# Side-chain changes in a nanobody designed against a Pseudomonas DUF1654 domain-containing protein

Target sequence: MNHTASIPALPTAYDLLNTRIQRIIHAPAAQQACQACISRLPGEDEGDWAHLLESFDRSNQWLLDPQRDGSIVLRWSSAA

Starting nanobody, numbered sequentially along the chain: EVQLVESGGGLVQAGGSLRLSCVASGITVERSSIAWYRQPPGNERDWVATIFRRITLYADSVKGRFTVSRDNAKNTLYLQMNSLEPEDTATYYCWDRSNNIWGQGTLVTVSS

Here is the predicted structure of the unmutated complex.
């Protein structure tokens, strides 16, 4: 995934995954609730999924709450 | 400079157990995200497991059999592998995603 970064030619599988998750986070209902339930879809790479979750955890802006069915409830607070 | 050194690989019978170590320098494992990958002979590297602060994630093929843990005092990540199967045969690597640094790998061979 980490090829030359200055001018990406095409979105990577990770980029598509990240875009899908960003759409979920920014949906009006999720923004109102300050939470979203996210999960990996069939065909998405397991490593990319783990990398995405790690990036959320590292930023300290989100709380990741793993569920028994394998999904993650991602929670955040309203910015002051 | 960031370095990762894997060890603990070897030959093991199917059903057996093995613990791999990944010793880090130049970073702290407590504050880093380090993943385990493996490369079966003649194949691409596959993700195995990642540990970050509160969450450990595992590939479906290893869930319930493999456990990742951390020893912050030794700056070391462990991969405990139980109920090993011949398809677990691979060179196992740890990877620091932030710096894109791989270890040299440690070979695990599981015989039937």
């Amino acid at each position: 995934m980490n090829h030359t970064a200055s001018i990406p030619a095409l979105p990577t599988a990770y980029d598509l995954l990240n875009t899908r998750i960003q759409r979920i986070i920014h949906a009006p209902a999720a923004q109102q609730a300050c939470q979203a339930c996210i999960s990996r879809l069939p065909g998405e790479d397991e490593g990319d999924w783990a990398h995405l979750l790690e990036s959320f955890d590292r930023s300290n802006q989100w709380l990741l709450d793993p569920q028994r069915d394998g999904s993650i409830v991602l929670r955040w607070s309203s910015a002051a | 400079e960031v370095q990762l050194v894997e060890s603990g690989g070897g030959l093991v019978q199917a059903g057996g157990s093995l613990r791999l170590s990944c010793v880090a320098s130049g970073i702290t494992v407590e504050r880093s995200s380090i993943a385990w990958y493996r490369q079966p002979p003649g194949n691409e590297r596959d993700w195995v497991a990642t540990i970050f602060r509160r969450i450990t994630l595992y590939a479906d093929s290893v869930k319930g059999r493999f456990t990742v843990s951390r020893d912050n005092a030794k700056n070391t990540l462990y991969l405990q592998m139980n109920s090993l199967e011949p398809e677990d045969t691979a060179t196992y690597y740890c990877w620091d995603r932030s710096n894109n640094i791989w270890g040299q790998g440690t070979l695990v061979t599981v015989s039937s």

Nothing here was measured: every structure and every effect on binding is a computed prediction.

## CDR2 and the target helix

With Y58→V/A59→V, the binder was predicted to rank far below the starting design, which served as the baseline. Both CDR2 residues had only grazed target E46, yet the variant could not be placed reliably on the target. Such faint contacts did not explain the loss.

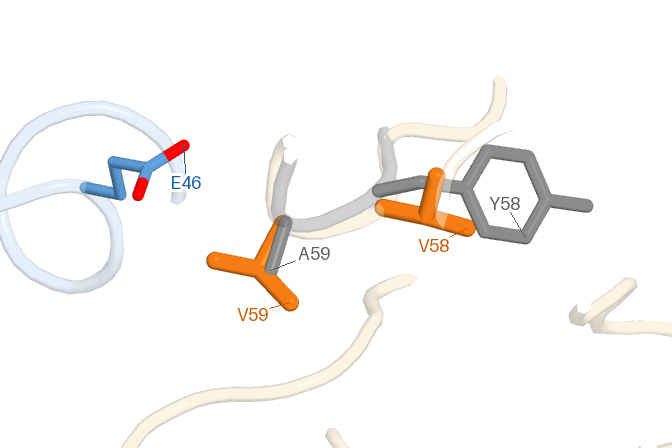
Y58→V/A59→V beside target E46, with old side chains in gray, new ones in orange and target residues in blue. Here and below, any dashes link polar atoms that lie close in one sampled model; the description keeps to bonds found in a majority of the models.

S33→T/R53→L greatly weakened the predicted interaction. In CDR1, S33 had hydrogen-bonded to target E54, while R53 in CDR2 had formed a salt bridge with target D57 and hydrogen bonds to its backbone and to N60. No dependable complex emerged. Leucine cannot replace those polar bonds, a plausible cause, although the threonine may also have contributed.

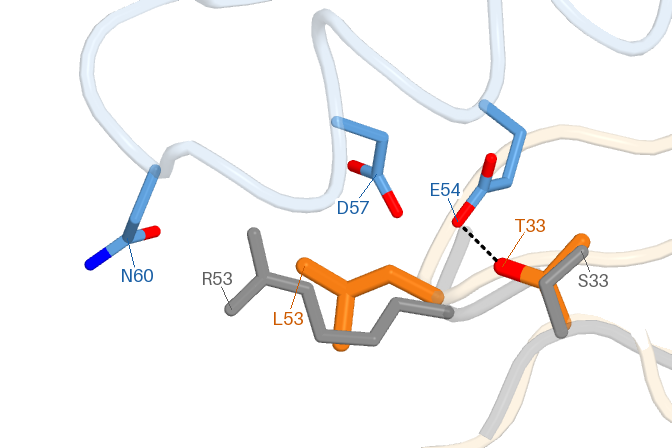
S33→T/R53→L with target E54, D57 and N60.

For the L57→P/Y58→V variant, the modelled interface bound far worse. Binder L57 had rested against A50 and L53 on the target helix, and the variant had no well-defined binding position. Proline may have removed that nonpolar contact or distorted the strand.

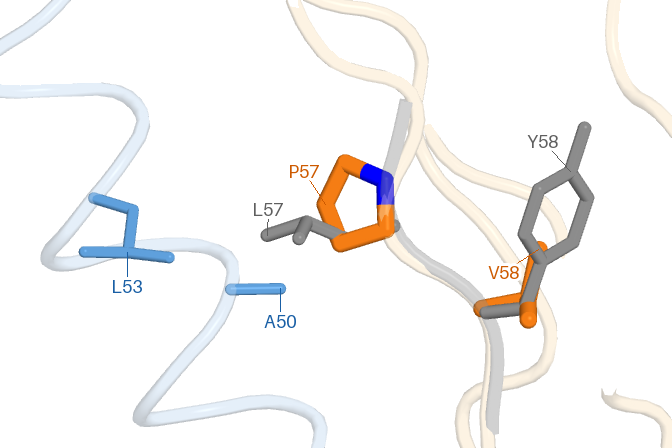
L57→P/Y58→V with target A50 and L53.

After F52→W/I55→L, the predicted affinity was much lower. Within CDR2, F52 had lain against target L53, E54 and D57, and I55 against L64 and P66 on a target strand. The variant's placement was uncertain. Both substitutions kept nonpolar character, so shape was the likelier problem, perhaps the bulk of tryptophan.

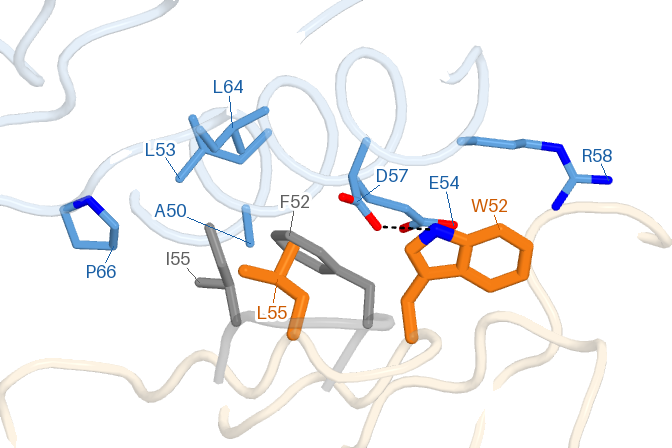
F52→W/I55→L with target L53, E54, D57, L64 and P66.

For the R54→S/I55→M variant, predicted affinity rose, and it became the baseline. Binder S54 hydrogen-bonded to target D57 in place of the arginine's salt bridge, and M55 kept the contact with L64 and P66. Binder R53 traded its own salt bridge to D57 for a hydrogen bond from its backbone, while F52 reached target A50 and W95 met target H51. A smaller residue at 54 and a more flexible one at 55 may have let the loop settle closer.

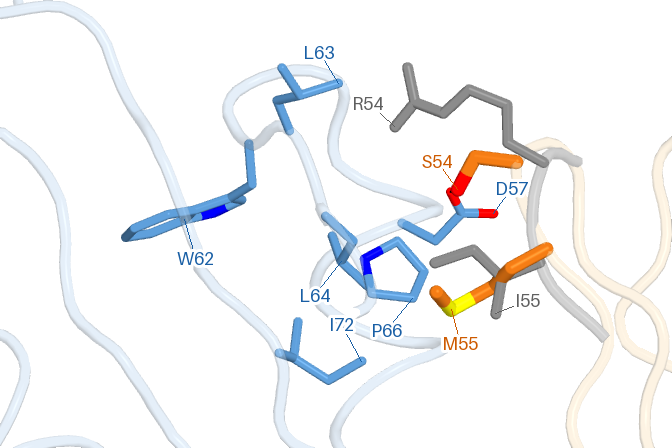
R54→S/I55→M with target D57, L64, P66 and I72.

## The loops around target H51, E54 and R58

With L57→F/R97→G, the binder ranked far below the baseline in the prediction. L57 had covered target A50 and L53, and R97 in CDR3 had leaned on H51, though near the like-charged target R58. No trustworthy arrangement was found. The phenyl ring may have crowded the helix, or glycine may have left CDR3 too loose.

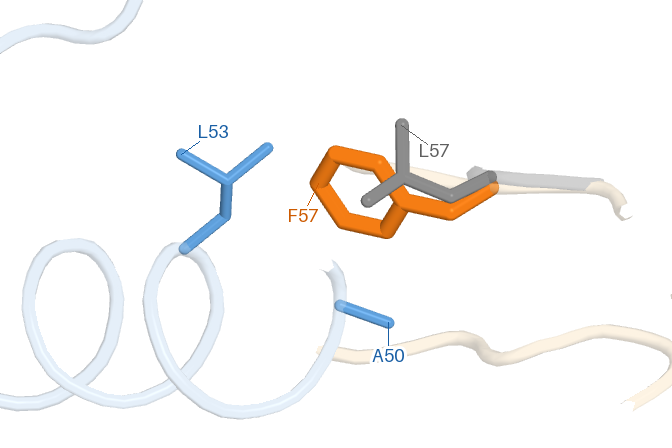
L57→F, laid onto the earlier design's pose, with target A50 and L53.

R31→S/M55→V weakened the modelled interaction. Binder R31 in CDR1 had made no lasting contact, and serine only brushed target R58. V55 retained target P66 but lost L64, suggesting that valine was too short to span the patch. The bond from binder S54 to target D57 and the contact of W95 with target H51 also disappeared, although R97 gained a hydrogen bond to H51.

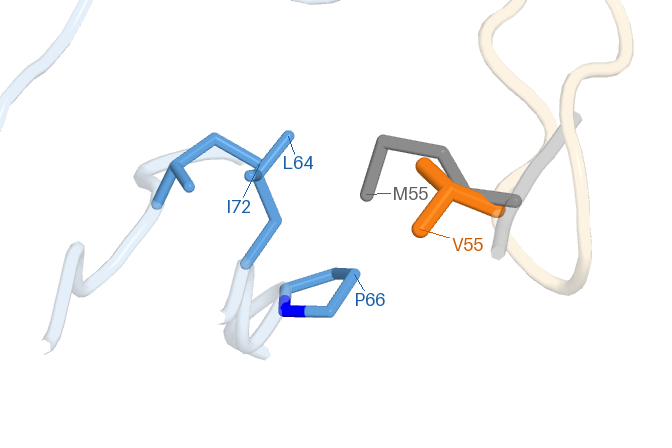
M55→V with target L64, P66 and I72.

For the S33→F/Y58→E variant, the interface was predicted to bind far worse, and its geometry was left unresolved. Binder S33 had sat against target E54 and hydrogen-bonded to it, which a bulky phenyl ring cannot mimic. Glutamate at binder position 58 also put a negative charge where tyrosine had skimmed target E46. Either could have been responsible.

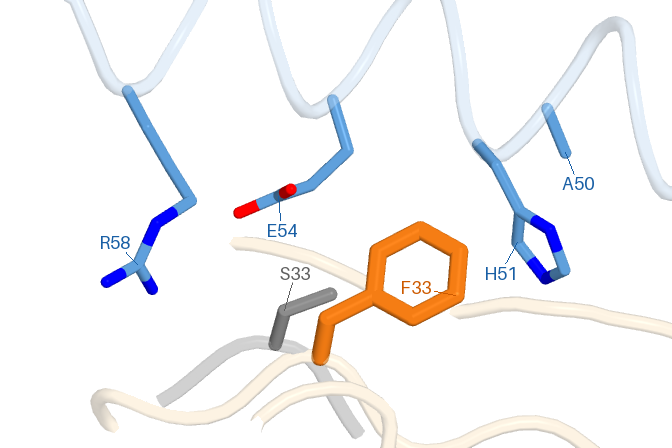
S33→F with target A50, H51, E54 and R58.

After S33→K/S54→R, the computed affinity was much lower. The two binder serines had hydrogen-bonded to target E54 and D57, respectively, and the variant had no credible bound structure. Positive charges might seem to suit those acids, but the long side chains may not have fitted. Since the starting design had accommodated R54, lysine was the stronger suspect.

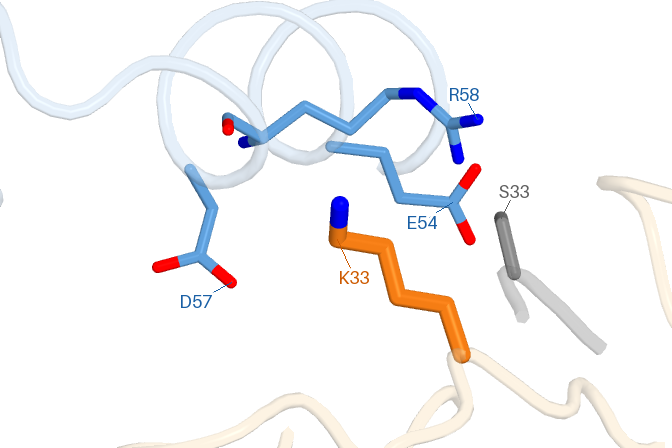
S33→K with target E54, D57 and R58.

For the R53→K/A59→I variant, predicted affinity fell sharply, with no reliable placement. Binder R53 had hydrogen-bonded to target D57 and N60, whereas A59 had hardly reached E46. Lysine keeps the charge but lacks arginine's flat, multi-donor tip. That could have mattered, as could the added bulk at position 59.

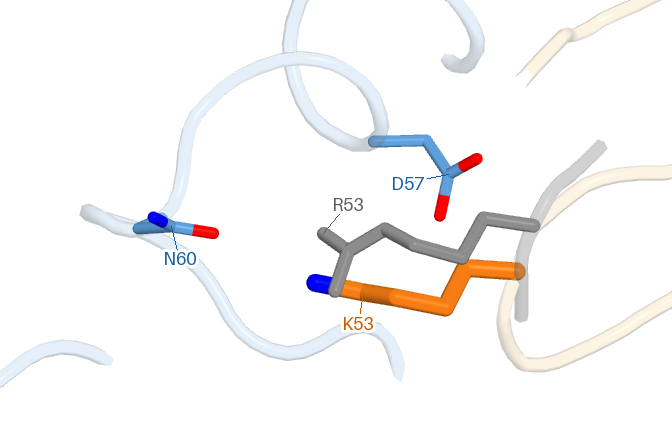
R53→K with target D57 and N60.

With S98→L/N100→D, the binder was expected to rank above the baseline, and both CDR3 substitutions were carried forward. L98 only skimmed target R58, as serine had, and position 100 made no persistent contact before or after. The contacts did not account for the gain.

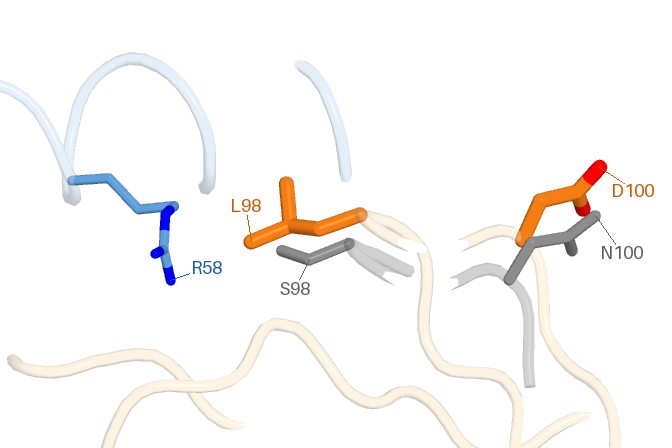
S98→L/N100→D near target R58.

## Binder position 52 and the CDR1 side of the interface

F52→V/L98→D left the predicted interaction about the same, so the baseline stood. V52 still touched target E54 and D57 but no longer L53, and binder M55 lost target P66. Meanwhile D98 formed a salt bridge with target R58, binder D60 settled against E46, and binder R97 bonded to the backbone of H51. The new interactions may have offset the reduced nonpolar contact.

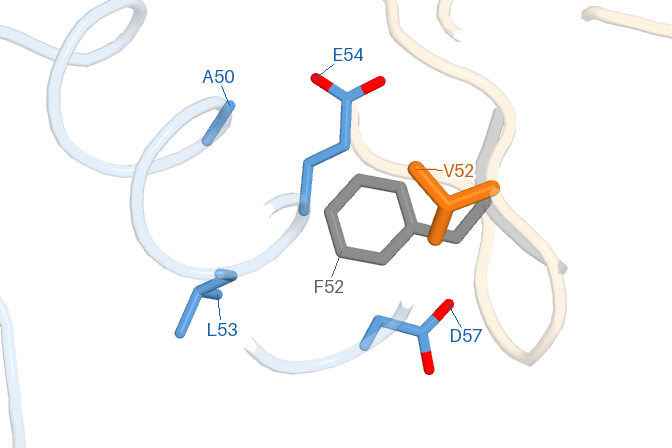
F52→V with target A50, L53, E54 and D57.

For the A35→N/F52→M variant, the modelled interface bound better, making it the new baseline. At the end of CDR1, N35 pressed against target H51, which alanine had scarcely reached. M52 covered target L53, E54 and D57 as phenylalanine had, and binder M55 extended to target I72. Asparagine may have filled a gap while flexible methionine adapted to the helix, but their shares could not be separated.

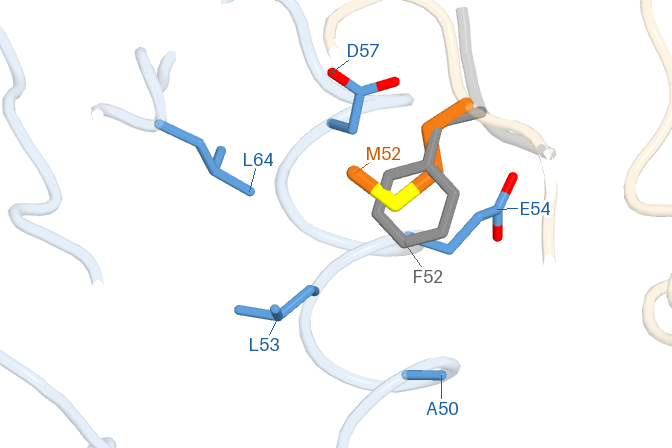
F52→M with target A50, L53, E54, D57 and L64.

After M52→F/L98→S, the predicted affinity was lower. F52 touched the same target residues as methionine, but L98 had by then been lying against target R58, and serine barely reached it. Binder S33 gained contact with target E54 as T50 lost it, and backbone hydrogen bonds from binder S32 to R58 and binder R53 to D57 disappeared. N35 alone evidently did not make up for the two reversions.

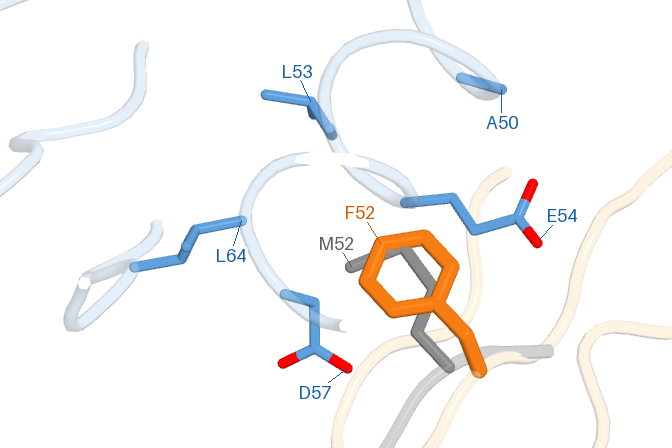
M52→F with target A50, L53, E54, D57 and L64.

For the S32→N/S33→K variant, computed affinity fell steeply. K33 lay against target E54 and formed a salt bridge with D57, but the serine's hydrogen bond to E54 was gone. The backbone at binder positions 31 and 32 stopped bonding to target R58, and binder N35 and T50 lost contact with H51 and E54, respectively. The larger side chains probably pushed CDR1 away, costing more than the salt bridge returned.

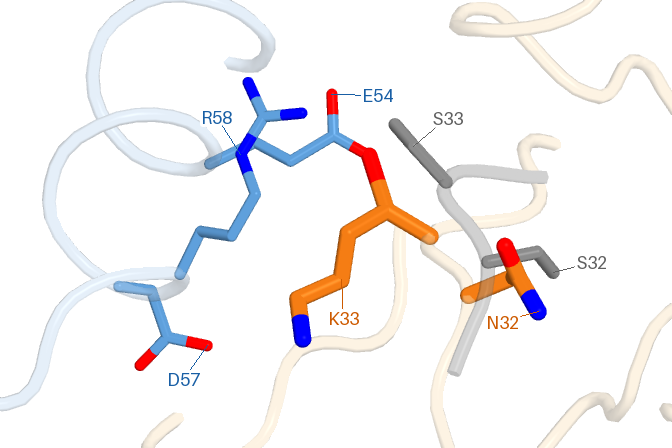
S32→N/S33→K with target E54, D57 and R58.

With N35→A/M52→L, the binder ranked below the baseline in the prediction. L52 preserved the contacts with target L53, E54 and D57, but A35 no longer reached H51. Binder Y37 lost its hydrogen bond to H51, and the CDR1 backbone again let go of target R58. New contacts from binder S33 to E54 and R97 to H51 apparently did not compensate. This suggested a useful role for N35 without excluding an effect of leucine.

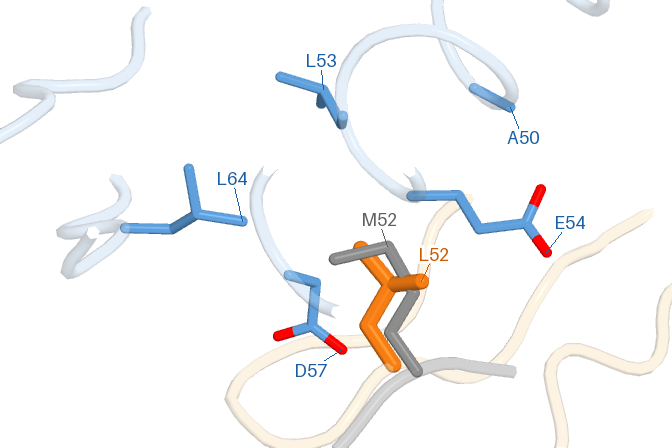
M52→L with target A50, L53, E54, D57 and L64.

## The acidic target residues D57 and E54

R53→E/S54→P weakened the predicted interaction. Binder R53 had held target D57 through hydrogen bonds and a salt bridge and had also bonded to N60, while S54 had bound D57 through both backbone and side chain. E53 merely grazed D57, and P54 only brushed target L64. Glutamate's like charge and proline's lack of a hydrogen-bond donor both offered likely explanations.

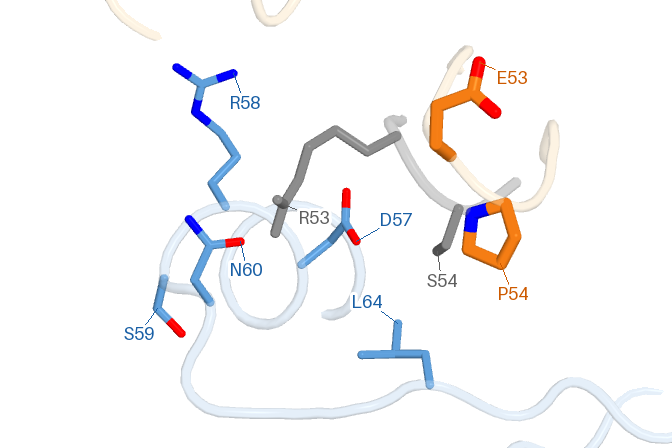
R53→E/S54→P with target D57, N60 and L64.

For the M55→L/R97→N variant, the interface was predicted to bind better, and both substitutions were kept. L55 held target L64 and P66 but gave up I72. Binder R97 had touched target H51, formed a salt bridge with E54 and bonded to S55, whereas N97 simply hydrogen-bonded to E54. Binder N35 switched from resting on H51 to hydrogen-bonding with H51 and E54, and S33 moved against E54, although the CDR1 backbone bonds to R58 were lost.

The shorter residue at 97 may have made room for this polar network. The tolerance of L55 here also pointed toward tryptophan as the trouble in F52→W/I55→L, though the surrounding sequence differed.

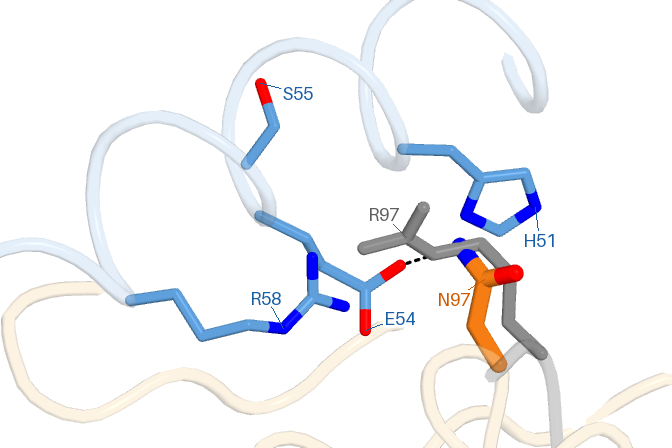
R97→N with target H51, E54, S55 and R58.

## What the target favors

The best design carried A35→N/F52→M/R54→S/I55→L/R97→N/S98→L/N100→D. It was predicted to bind far better than the start, with a confidently modelled interface.

Final sequence: EVQLVESGGGLVQAGGSLRLSCVASGITVERSSINWYRQPPGNERDWVATIMRSLTLYADSVKGRFTVSRDNAKNTLYLQMNSLEPEDTATYYCWDNLNDIWGQGTLVTVSS

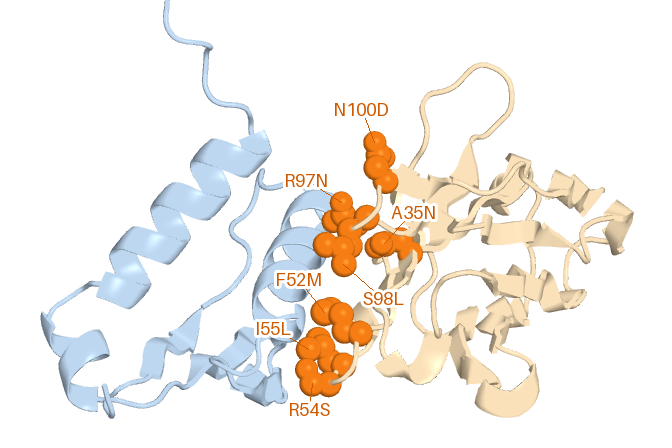
The whole final complex, with the target in pale blue, the binder in pale orange and side chains that differ from the start as orange spheres.

Because substitutions always came in pairs, preferences at single positions remain inferences. The predictions favored compact hydrogen-bonding side chains around target E54, supplied by binder S33, N35 and N97. N35 also bonded to target H51, which was flanked by binder Y37 and W95. Target D57 and N60 were best served by arginine at binder position 53, with a small serine at 54 also bonding to D57.

Nonpolar contact favored medium-sized side chains: binder M52 over target L53 and the neighboring helix, leucine or methionine at 55 over L64 and P66, and L57 over A50. Binder L98 lay along target R58, and framework W47 covered target E46, G47 and A50 throughout.

The predictions argued against enlarging binder position 33, replacing R53, putting tryptophan at 52 or valine at 55, and introducing proline into CDR2. Every variant that altered binder L57, Y58 or A59 also fared badly, even though the latter two hardly touched the target. Extra salt bridges were no guarantee of better predicted binding, and close-fitting neutral residues often appeared to serve this acidic helix at least as well.